The target is a putative PepSY-like domain protein from the bacterium Dysgonomonas, and the sequence shown may be only one domain of it.

Target sequence: MKLYIYILVALLSLASAMEAKQKEKDRSVLPQKAILFLDTHFPDIQIKKIKYERDDQEYEVELRSGHEIEFDGNGNWTEIEGEYSPLPKSVIDLIPNKIAVYISRNYPRRPIVQIKRKKYGYRVDLSNSAELMFSHNGDFLGKD

The binder is a nanobody, a single antibody domain that usually meets its target through three loops, CDR1, CDR2 and CDR3. Residues in both chains are numbered sequentially along the sequences shown.

Starting nanobody: EVQLVESGGGLVQAGGSLRLSCVASGISISGHTLAWYRQPPGNERDWVATIGRDIIEYADSVKGRFTVSRDNAKNTLYLQMNSLEPEDTATYYCWDLYAQIWGQGTLVTVSS

Folding the sequences together gives this model.
């Protein structure tokens, strides 16, 4: 009886852990807008991990490419980060082209590694840790 | 392999014109933000012009004299340089924001 109970408890625990791990990778937990975003900008890149932040109602998606994307509860991107990888052109194109032109003039050796949506517009982080602020129209507002 | 190759440089008399080309291979430049820089002898590289998707900007020193353009079918960026001055003497480089690469440069010498 005790051995049978231990085996049953172990099987239930394993099944629960397997369901949690499958759920963590399951693309269907994301809003449809986020799924479309990933397929558009990171085609054929597998998801490593999905985390839901209940307090902020946000999804954090880590890709096997090393990129990380945060989405709000409606599936709108709020942050895109490459850490050690430059962002794809299609991702950089999500922010006003005026920002890319500013960077081409002032930081020609510094790839864009992170973009964030902010109430003032956008924050753009470069490989040298420069944190640049831009308005919604792409006007430079200063360094953060 | 992604490459940018500049050409069209040479010796020209002040007041003359040259057209530089930057041919890309291994990437498409369509919709890219691309720039021309120049490095005068013994100096740092200076920004000359940028062509973005829908914006073109020029350094003050070249406005009205230089024109940047792109031919997507030939995968080529151009710099038309008119009314050249001795101060325009430099090695000219093209640069691609997304690939983060430079060409090897083409030398322009403007004699007085």
């Amino acid at each position: 009886m005790k051995l049978y109970i231990y085996i049953l408890v172990a099987l239930l625990s394993l099944a629960s852990a397997m369901e949690a791990k499958q759920k963590e990778k399951d693309r269907s937990v994301l809003p449809q807008k986020a799924i479309l975003f990933l397929d558009t900008h990171f085609p054929d890149i597998q998801i490593k991990k999905i985390k839901y932040e209940r307090d902020d109602q946000e999804y954090e998606v880590e890709l096997r490419s090393g990129h990380e994307i945060e989405f709000d509860g409606n599936g709108n991107w709020t942050e895109i980060e490459g850490e050690y990888s430059p962002l794809p052109k299609s991702v950089i194109d999500l922010i006003p082209n005026k920002i890319a032109v500013y960077i081409s003039r002032n930081y020609p050796r510094r790839p864009i590694v992170q973009i964030k949506r902010k109430k003032y517009g956008y924050r753009v982080d470069l490989s040298n840790s420069a944190e640049l602020m831009f308005s919604h129209n792409g006007d430079f507002l200063g360094k953060d | 392999e992604v490459q940018l190759v500049e050409s069209g440089g040479g010796l020209v008399q002040a007041g003359g014109s040259l057209r530089l080309s930057c041919v890309a291979s291994g990437i498409s430049i369509s919709g890219h933000t691309l720039a021309w820089y120049r490095q005068p002898p013994g100096n740092e590289r200076d920004w000359v012009a940028t062509i973005g998707r829908d914006i073109i900007e020029y350094a003050d020193s070249v406005k009205g004299r230089f024109t940047v353009s792109r031919d997507n079918a030939k995968n080529t960026l151009y710099l038309q340089m008119n009314s050249l001055e001795p101060e325009d003497t430099a090695t000219y480089y093209c640069w691609d924001l997304y690939a983060q690469i430079w060409g090897q440069g083409t030398l322009v010498t403007v004699s007085s």

The site is a helical stretch of the target, from K89 to N106, followed by a loop from P108 to P111. It is rich in positive charge (K89, K98, R105, R109, R110), with D93 as an acidic spot and I92, A100, V101 and I103 offering greasy surface. In the starting model, the binder's CDR1 sat near K89 and N97, its CDR2 along N97, V101 and S104, and its CDR3 across both ends of the site, with Y98 near K89 and W95 near P108. Framework residues Y37, W47 and W102 added contacts around R105 and P108. No structure or effect described here was measured: a structure prediction model built each complex, and its scoring of the interface decided how each change was judged. The best design so far is called the incumbent.

Trial 1 combined T33L, D54A and I55L. In the binder's CDR1, T33 hydrogen-bonded to target N97 and packed against A100 and V101. In CDR2, D54 only grazed N97, while I55 lay against N97, K98 and V101. The triple variant was much less likely to bind, by the model, and the incumbent stayed. None of the new side chains was placed with confidence. Leucine's side chain cannot hydrogen-bond to N97, which may have contributed, but the trial cannot separate the three replacements.

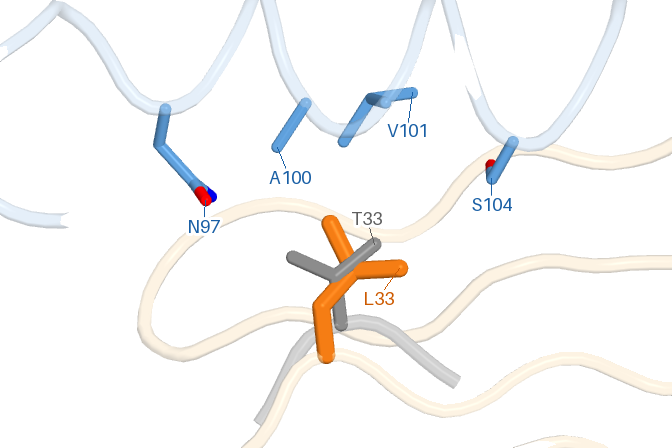
Close-up of T33L, with the old side chain in gray, the new one in orange and target residues N97, A100, V101 and S104 in blue. Each close-up shows one of several predicted models, with close polar atoms joined by dashes; only those that persist from model to model count as bonds in the text.

Trial 2 made one replacement, G31D, in CDR1. G31 has no side chain and made only slight contact with target K89. The modelled interface improved plainly, and the variant became the incumbent. D31 formed a salt bridge with K89, although it also sat near the like-charged D93, and binder Y98 lost its hydrogen bond to D93. The likely gain was a polar partner for K89 where there had been none.

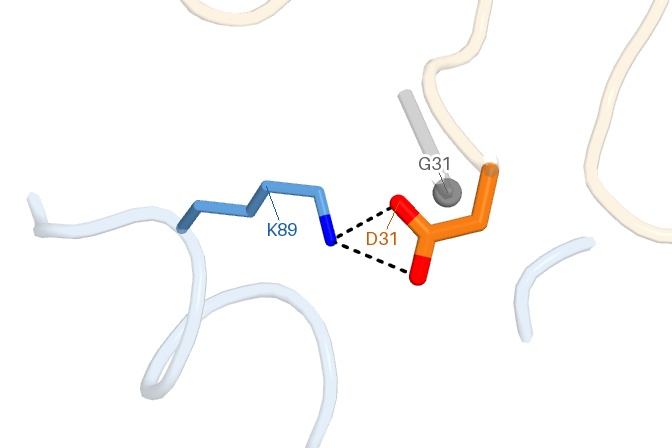
Close-up of G31D beside target K89.

Trial 3 joined D54G, L97M and Y98G. D54 made little contact with N97; in CDR3, L97 packed on target A100 and I103, and Y98 lay against K89 and I92. This variant scored far below the incumbent, which was kept. The model gave no trustworthy placement for the new residues. Glycine at 98 removes an entire aromatic side chain, a plausible cause of trouble, though the other two changes may have shared in it.

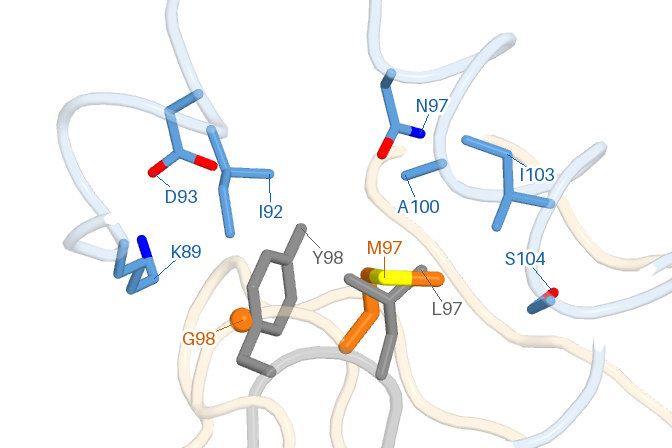
Close-up of L97M and Y98G, with target residues K89, I92, D93, N97, A100, I103 and S104.

Trial 4 brought together R53K, A99Y and Q100I. R53, in CDR2, formed a salt bridge with target D93, packed on N97 and hydrogen-bonded to N97 through its own backbone. In CDR3, A99 had no steady contact and Q100 rested on P111. Predicted affinity rose clearly, and the triple variant became the incumbent. K53 kept only the backbone hydrogen bond, Y99 still had no steady contact, and I100 reached across R109, R110 and P111. Y98 regained its hydrogen bond to D93. The broader nonpolar contact from I100 may have helped, but no variant isolated it.

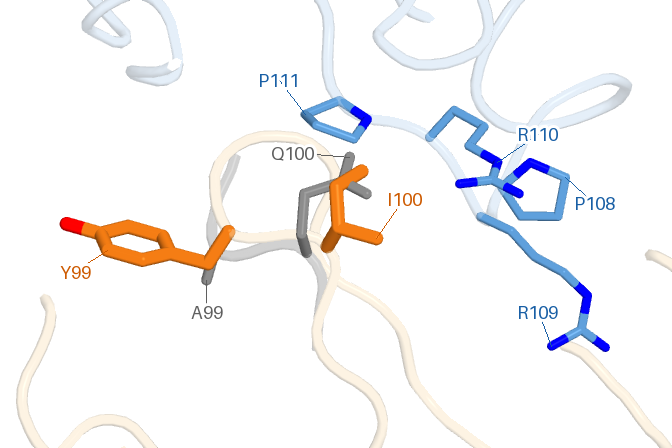
Close-up of Q100I and A99Y, with target residues P108, R109, R110 and P111.

Trial 5 tested D31Q alone. In the new incumbent's model, D31 no longer held a firm salt bridge and made only light contact with K89. The replacement left predicted binding essentially unchanged, so the incumbent remained. Q31 touched K89 just as lightly. Glutamine is polar but uncharged, which suggests that a negative charge was not essential here.

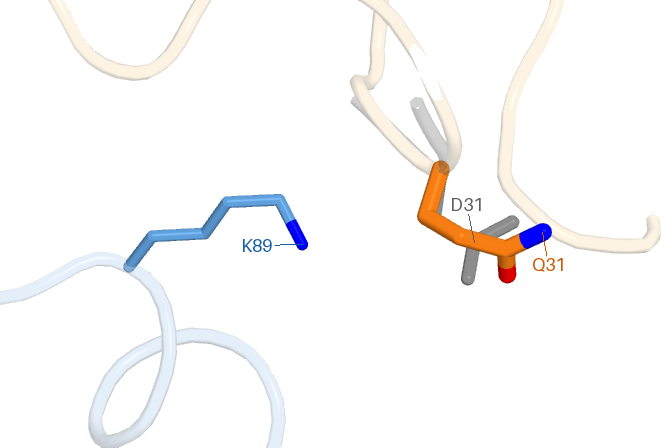
Close-up of D31Q beside target K89.

Trial 6 combined D31I, L97S and Y98N. D31 sat lightly by K89, L97 packed on A100, and Y98 lay on K89 and I92 while hydrogen-bonding to D93. The variant was predicted to weaken binding severely, and the incumbent was retained. The new side chains' modelled positions were too uncertain to interpret. Serine and asparagine are smaller and more polar than the residues they replaced, so lost nonpolar contact is a reasonable suspicion for the set as a whole.

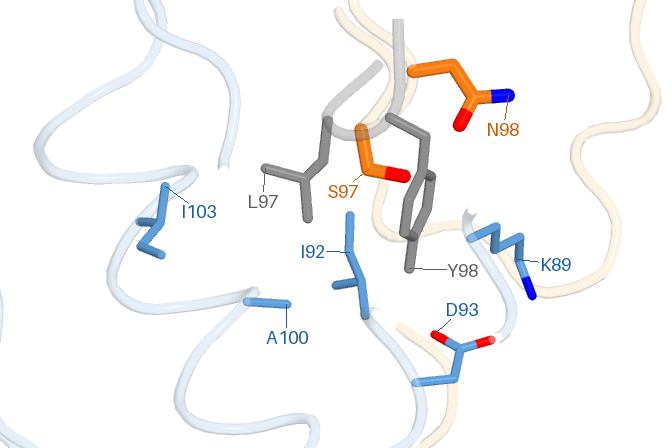
Close-up of Y98N and L97S laid onto the earlier design's pose, with target residues K89, I92, D93, A100 and I103.

Trial 7 was E57R alone. E57, in CDR2, packed on target V101. The modelled interface deteriorated drastically, and the incumbent held its place. R57 could not be placed reliably. Exchanging a negative charge for a positive one on a surface rich in lysine and arginine is a likely source of the problem, though the contacts do not prove it.

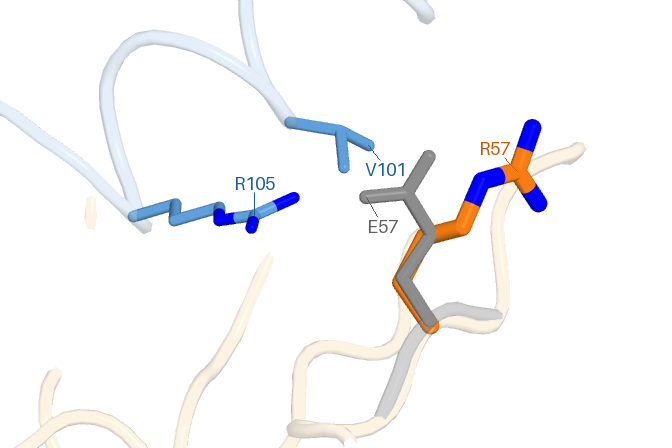
Close-up of E57R laid onto the earlier design's pose, with target residues V101 and R105.

Trial 8 made a single replacement, Y98R. The tyrosine packed on K89 and I92 and hydrogen-bonded to D93. The variant scored far below the incumbent, which stayed. R98 kept contact with I92 but otherwise turned to P88 and the backbone of L87, losing both K89 and D93. Arginine lacks an aromatic ring and brings a positive charge close to K89, so it probably could not fill the tyrosine's role.

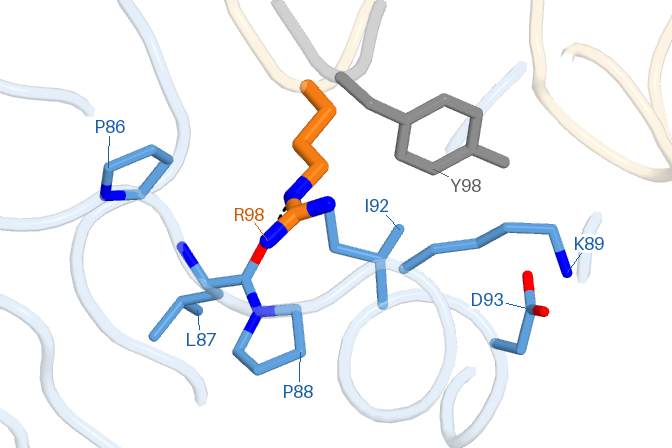
Close-up of Y98R, with target residues P86, L87, P88, K89, I92 and D93.

Trial 9 united T50I, W95S and I100M. T50, in CDR2, packed on V101 and S104 and hydrogen-bonded to S104. W95, in CDR3, packed on S104 and P108, and its side chain hydrogen-bonded to P108's backbone. I100 covered R109, R110 and P111. By the model, the variant was far less likely to bind, and the incumbent was unchanged. No dependable contacts emerged for the new residues. Serine is much smaller than tryptophan, and isoleucine's side chain cannot hydrogen-bond, so either loss could have mattered.

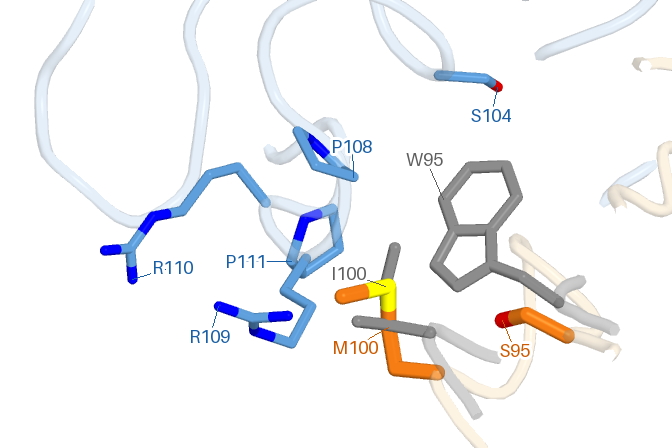
Close-up of I100M and W95S, with target residues S104, P108, R109, R110 and P111.

Trial 10 paired D31N with T33Q and L97I. D31 had its light contact with K89, T33 hydrogen-bonded to N97 and packed on A100, and L97 also packed on A100. Predicted affinity fell sharply, and the incumbent was kept. The model was unsure where the replacements sat. Since all three are fairly conservative, the known contacts do not explain so large a drop.

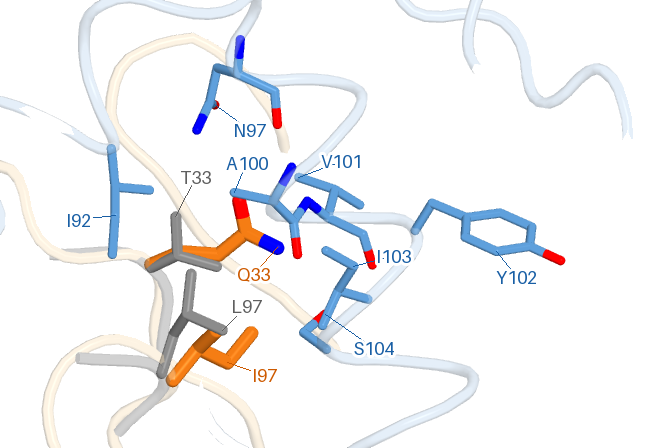
Close-up of T33Q and L97I laid onto the earlier design's pose, with target residues I92, N97, A100, V101, Y102, I103 and S104.

Trial 11 consisted of D31R, E57G and Y98Q. The old residues were D31 by K89, E57 on V101, and Y98 against K89 and I92 with its hydrogen bond to D93. Together the replacements were predicted to weaken binding greatly, so the incumbent stood. Again no clear placement was available. The loss of the aromatic ring at 98 fits the result of Y98R, but R31 also put a positive charge near K89.

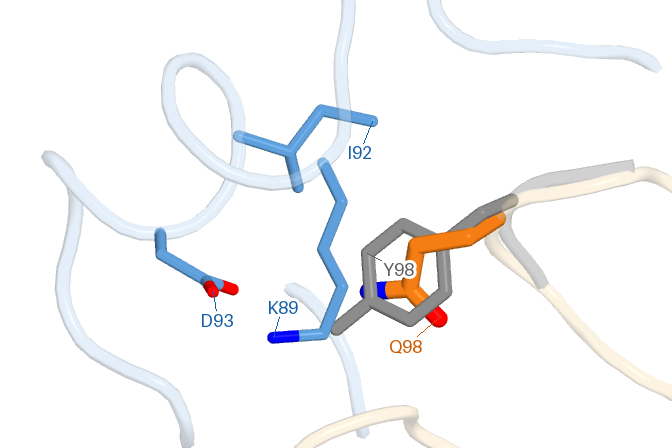
Close-up of Y98Q laid onto the earlier design's pose, with target residues K89, I92 and D93.

Trial 12 combined D31E, T50N and Y98E. D31 lay near K89, T50 packed on V101 and S104 with a hydrogen bond to S104, and Y98 contacted K89, I92 and D93. The variant scored far below the incumbent and was not carried forward. The new side chains had no reliable modelled positions. Glutamate at 98 lacks the ring and would add negative charge near D93, a probable handicap, though T50N could also have contributed.

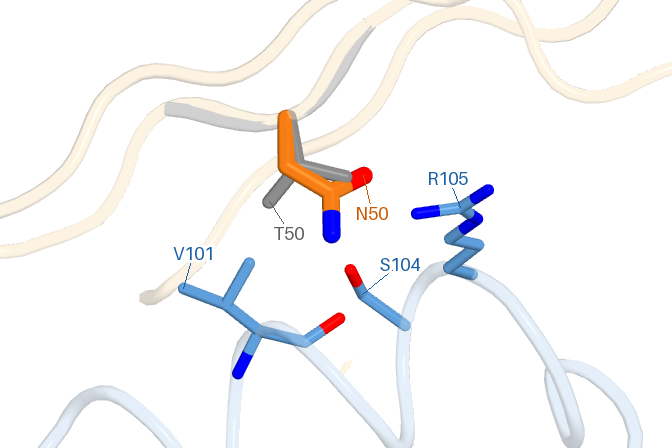
Close-up of T50N laid onto the earlier design's pose, with target residues V101, S104 and R105.

Trial 13 made the replacements H32W, I55H and W95S. H32, in CDR1, packed on K89; I55 touched N97, K98 and V101; W95 held S104 and P108. The variant was less likely to bind, by the model, a plain setback, and the incumbent stayed. W32 still packed on K89 and H55 kept K98 and V101, but S95 had no steady contact. Y37 lost its hydrogen bond to R105's backbone and Y98 its bond to D93. Losing the large aromatic surface of W95 is the likeliest cause, though the trial did not isolate it.

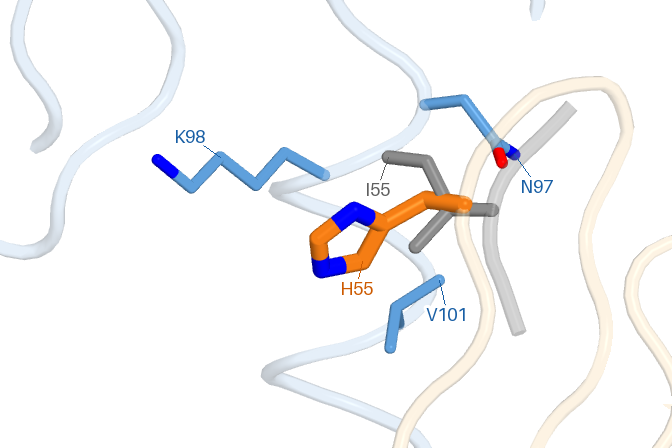
Close-up of I55H, with target residues N97, K98 and V101.

Trial 14 joined S30G, D54H and I55R. S30 and D54 made only glancing contacts, with K89 and N97 respectively, whereas I55 packed on N97, K98 and V101. The model scored the variant about level with the incumbent, which was retained. H54 gained a backbone hydrogen bond to N97, while T33 lost its own bond to that residue. R55 still packed on K98 and V101 despite bringing like charge near K98. The new contact at N97 may have offset the lost one.

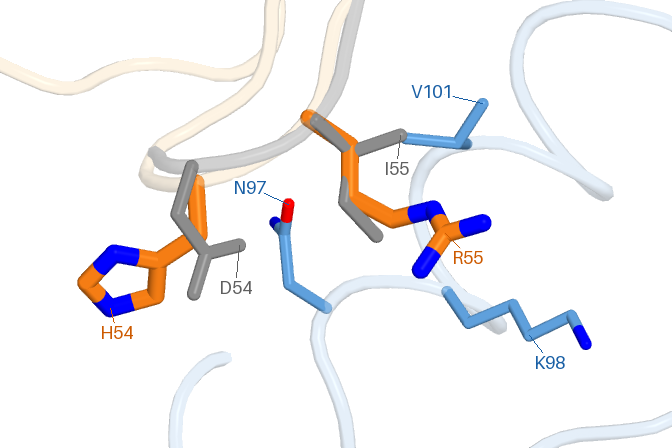
Close-up of I55R and D54H, with target residues N97, K98 and V101.

Trial 15 comprised K53R, E57N and Y98Q. K53 hydrogen-bonded to N97 through its backbone, E57 packed on V101, and Y98 contacted K89, I92 and D93. The modelled interface worsened dramatically, leaving the incumbent in place. The replacements were not confidently positioned. Arginine had already occupied position 53 in the starting design, so the loss of tyrosine's ring or the change at 57 is a more natural suspect.

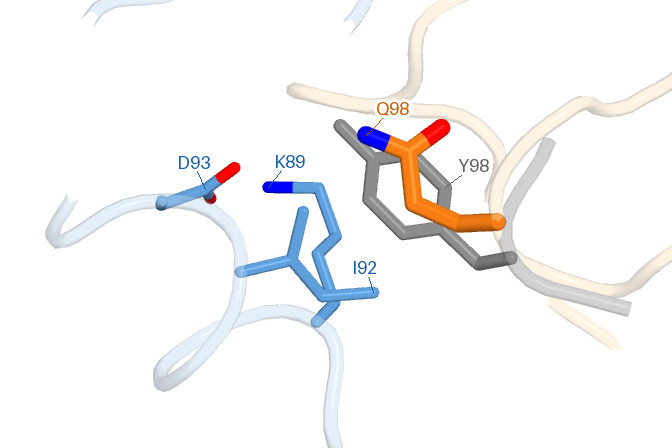
Close-up of Y98Q laid onto the earlier design's pose, with target residues K89, I92 and D93.

Trial 16 made one replacement, D54Y. D54 barely met N97. Predicted binding was practically the same, and the incumbent was not replaced. Y54 packed on N97 and hydrogen-bonded to it through its backbone, but T33 lost its hydrogen bond to N97. As in trial 14, one contact with N97 seems to have been traded for another.

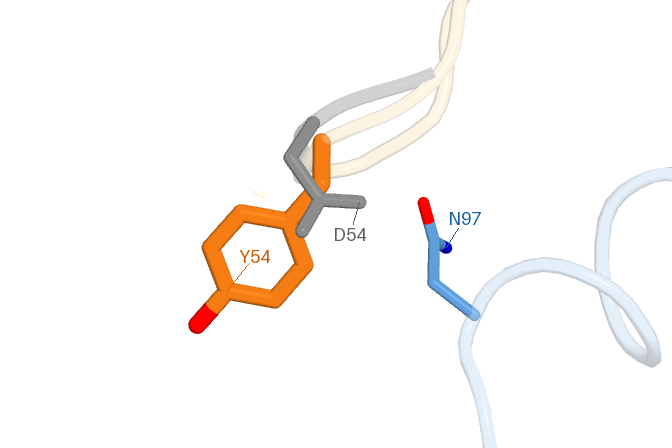
Close-up of D54Y beside target N97.

The best design overall was therefore the one from trial 4, which carried G31D, R53K, A99Y and Q100I and was predicted to bind far better than the starting nanobody.

Final nanobody: EVQLVESGGGLVQAGGSLRLSCVASGISISDHTLAWYRQPPGNERDWVATIGKDIIEYADSVKGRFTVSRDNAKNTLYLQMNSLEPEDTATYYCWDLYYIIWGQGTLVTVSS

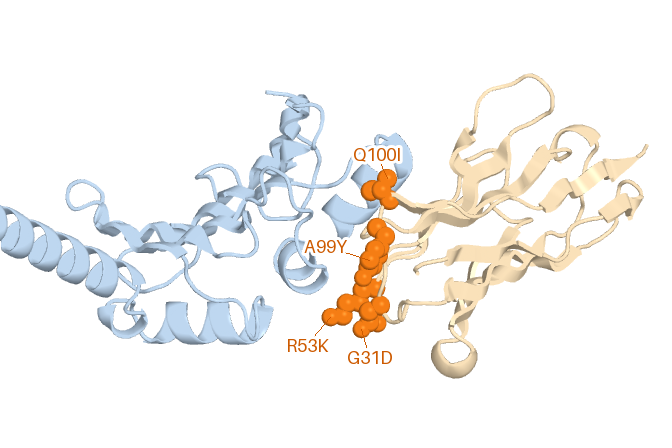
The whole final complex, with the target in pale blue, the binder in pale orange, and the side chains that differ from the start as orange spheres.

For this target, the predictions favor an aromatic tyrosine at binder position 98, packed on K89 and I92 and hydrogen-bonded to D93. Every trial that replaced it fared far worse, including the single change to arginine. They also favor keeping E57 against V101 and avoiding arginine there; glycine and asparagine appeared only in poor combinations. At the other end of the site, W95 is best kept as a large aromatic on S104 and P108, since both sets containing W95S lost ground, though neither isolated it.

T50, with its small polar side chain by S104, and L97, with its nonpolar one by A100, also look worth keeping, but their replacements were always tested in company. So were those of T33, whose hydrogen bond to N97 was lost in two trials without a predicted penalty. Near K89, a polar side chain at position 31 is favored over glycine, and aspartate and glutamine scored alike. Isoleucine at 100 offers nonpolar contact along R109, R110 and P111, but its share of the predicted gain is unknown, as are those of K53 and Y99. Position 54 appears tolerant, and position 55 accepted arginine in one combination. Y37, W47 and W102 were never varied, so their importance is inferred from contacts alone.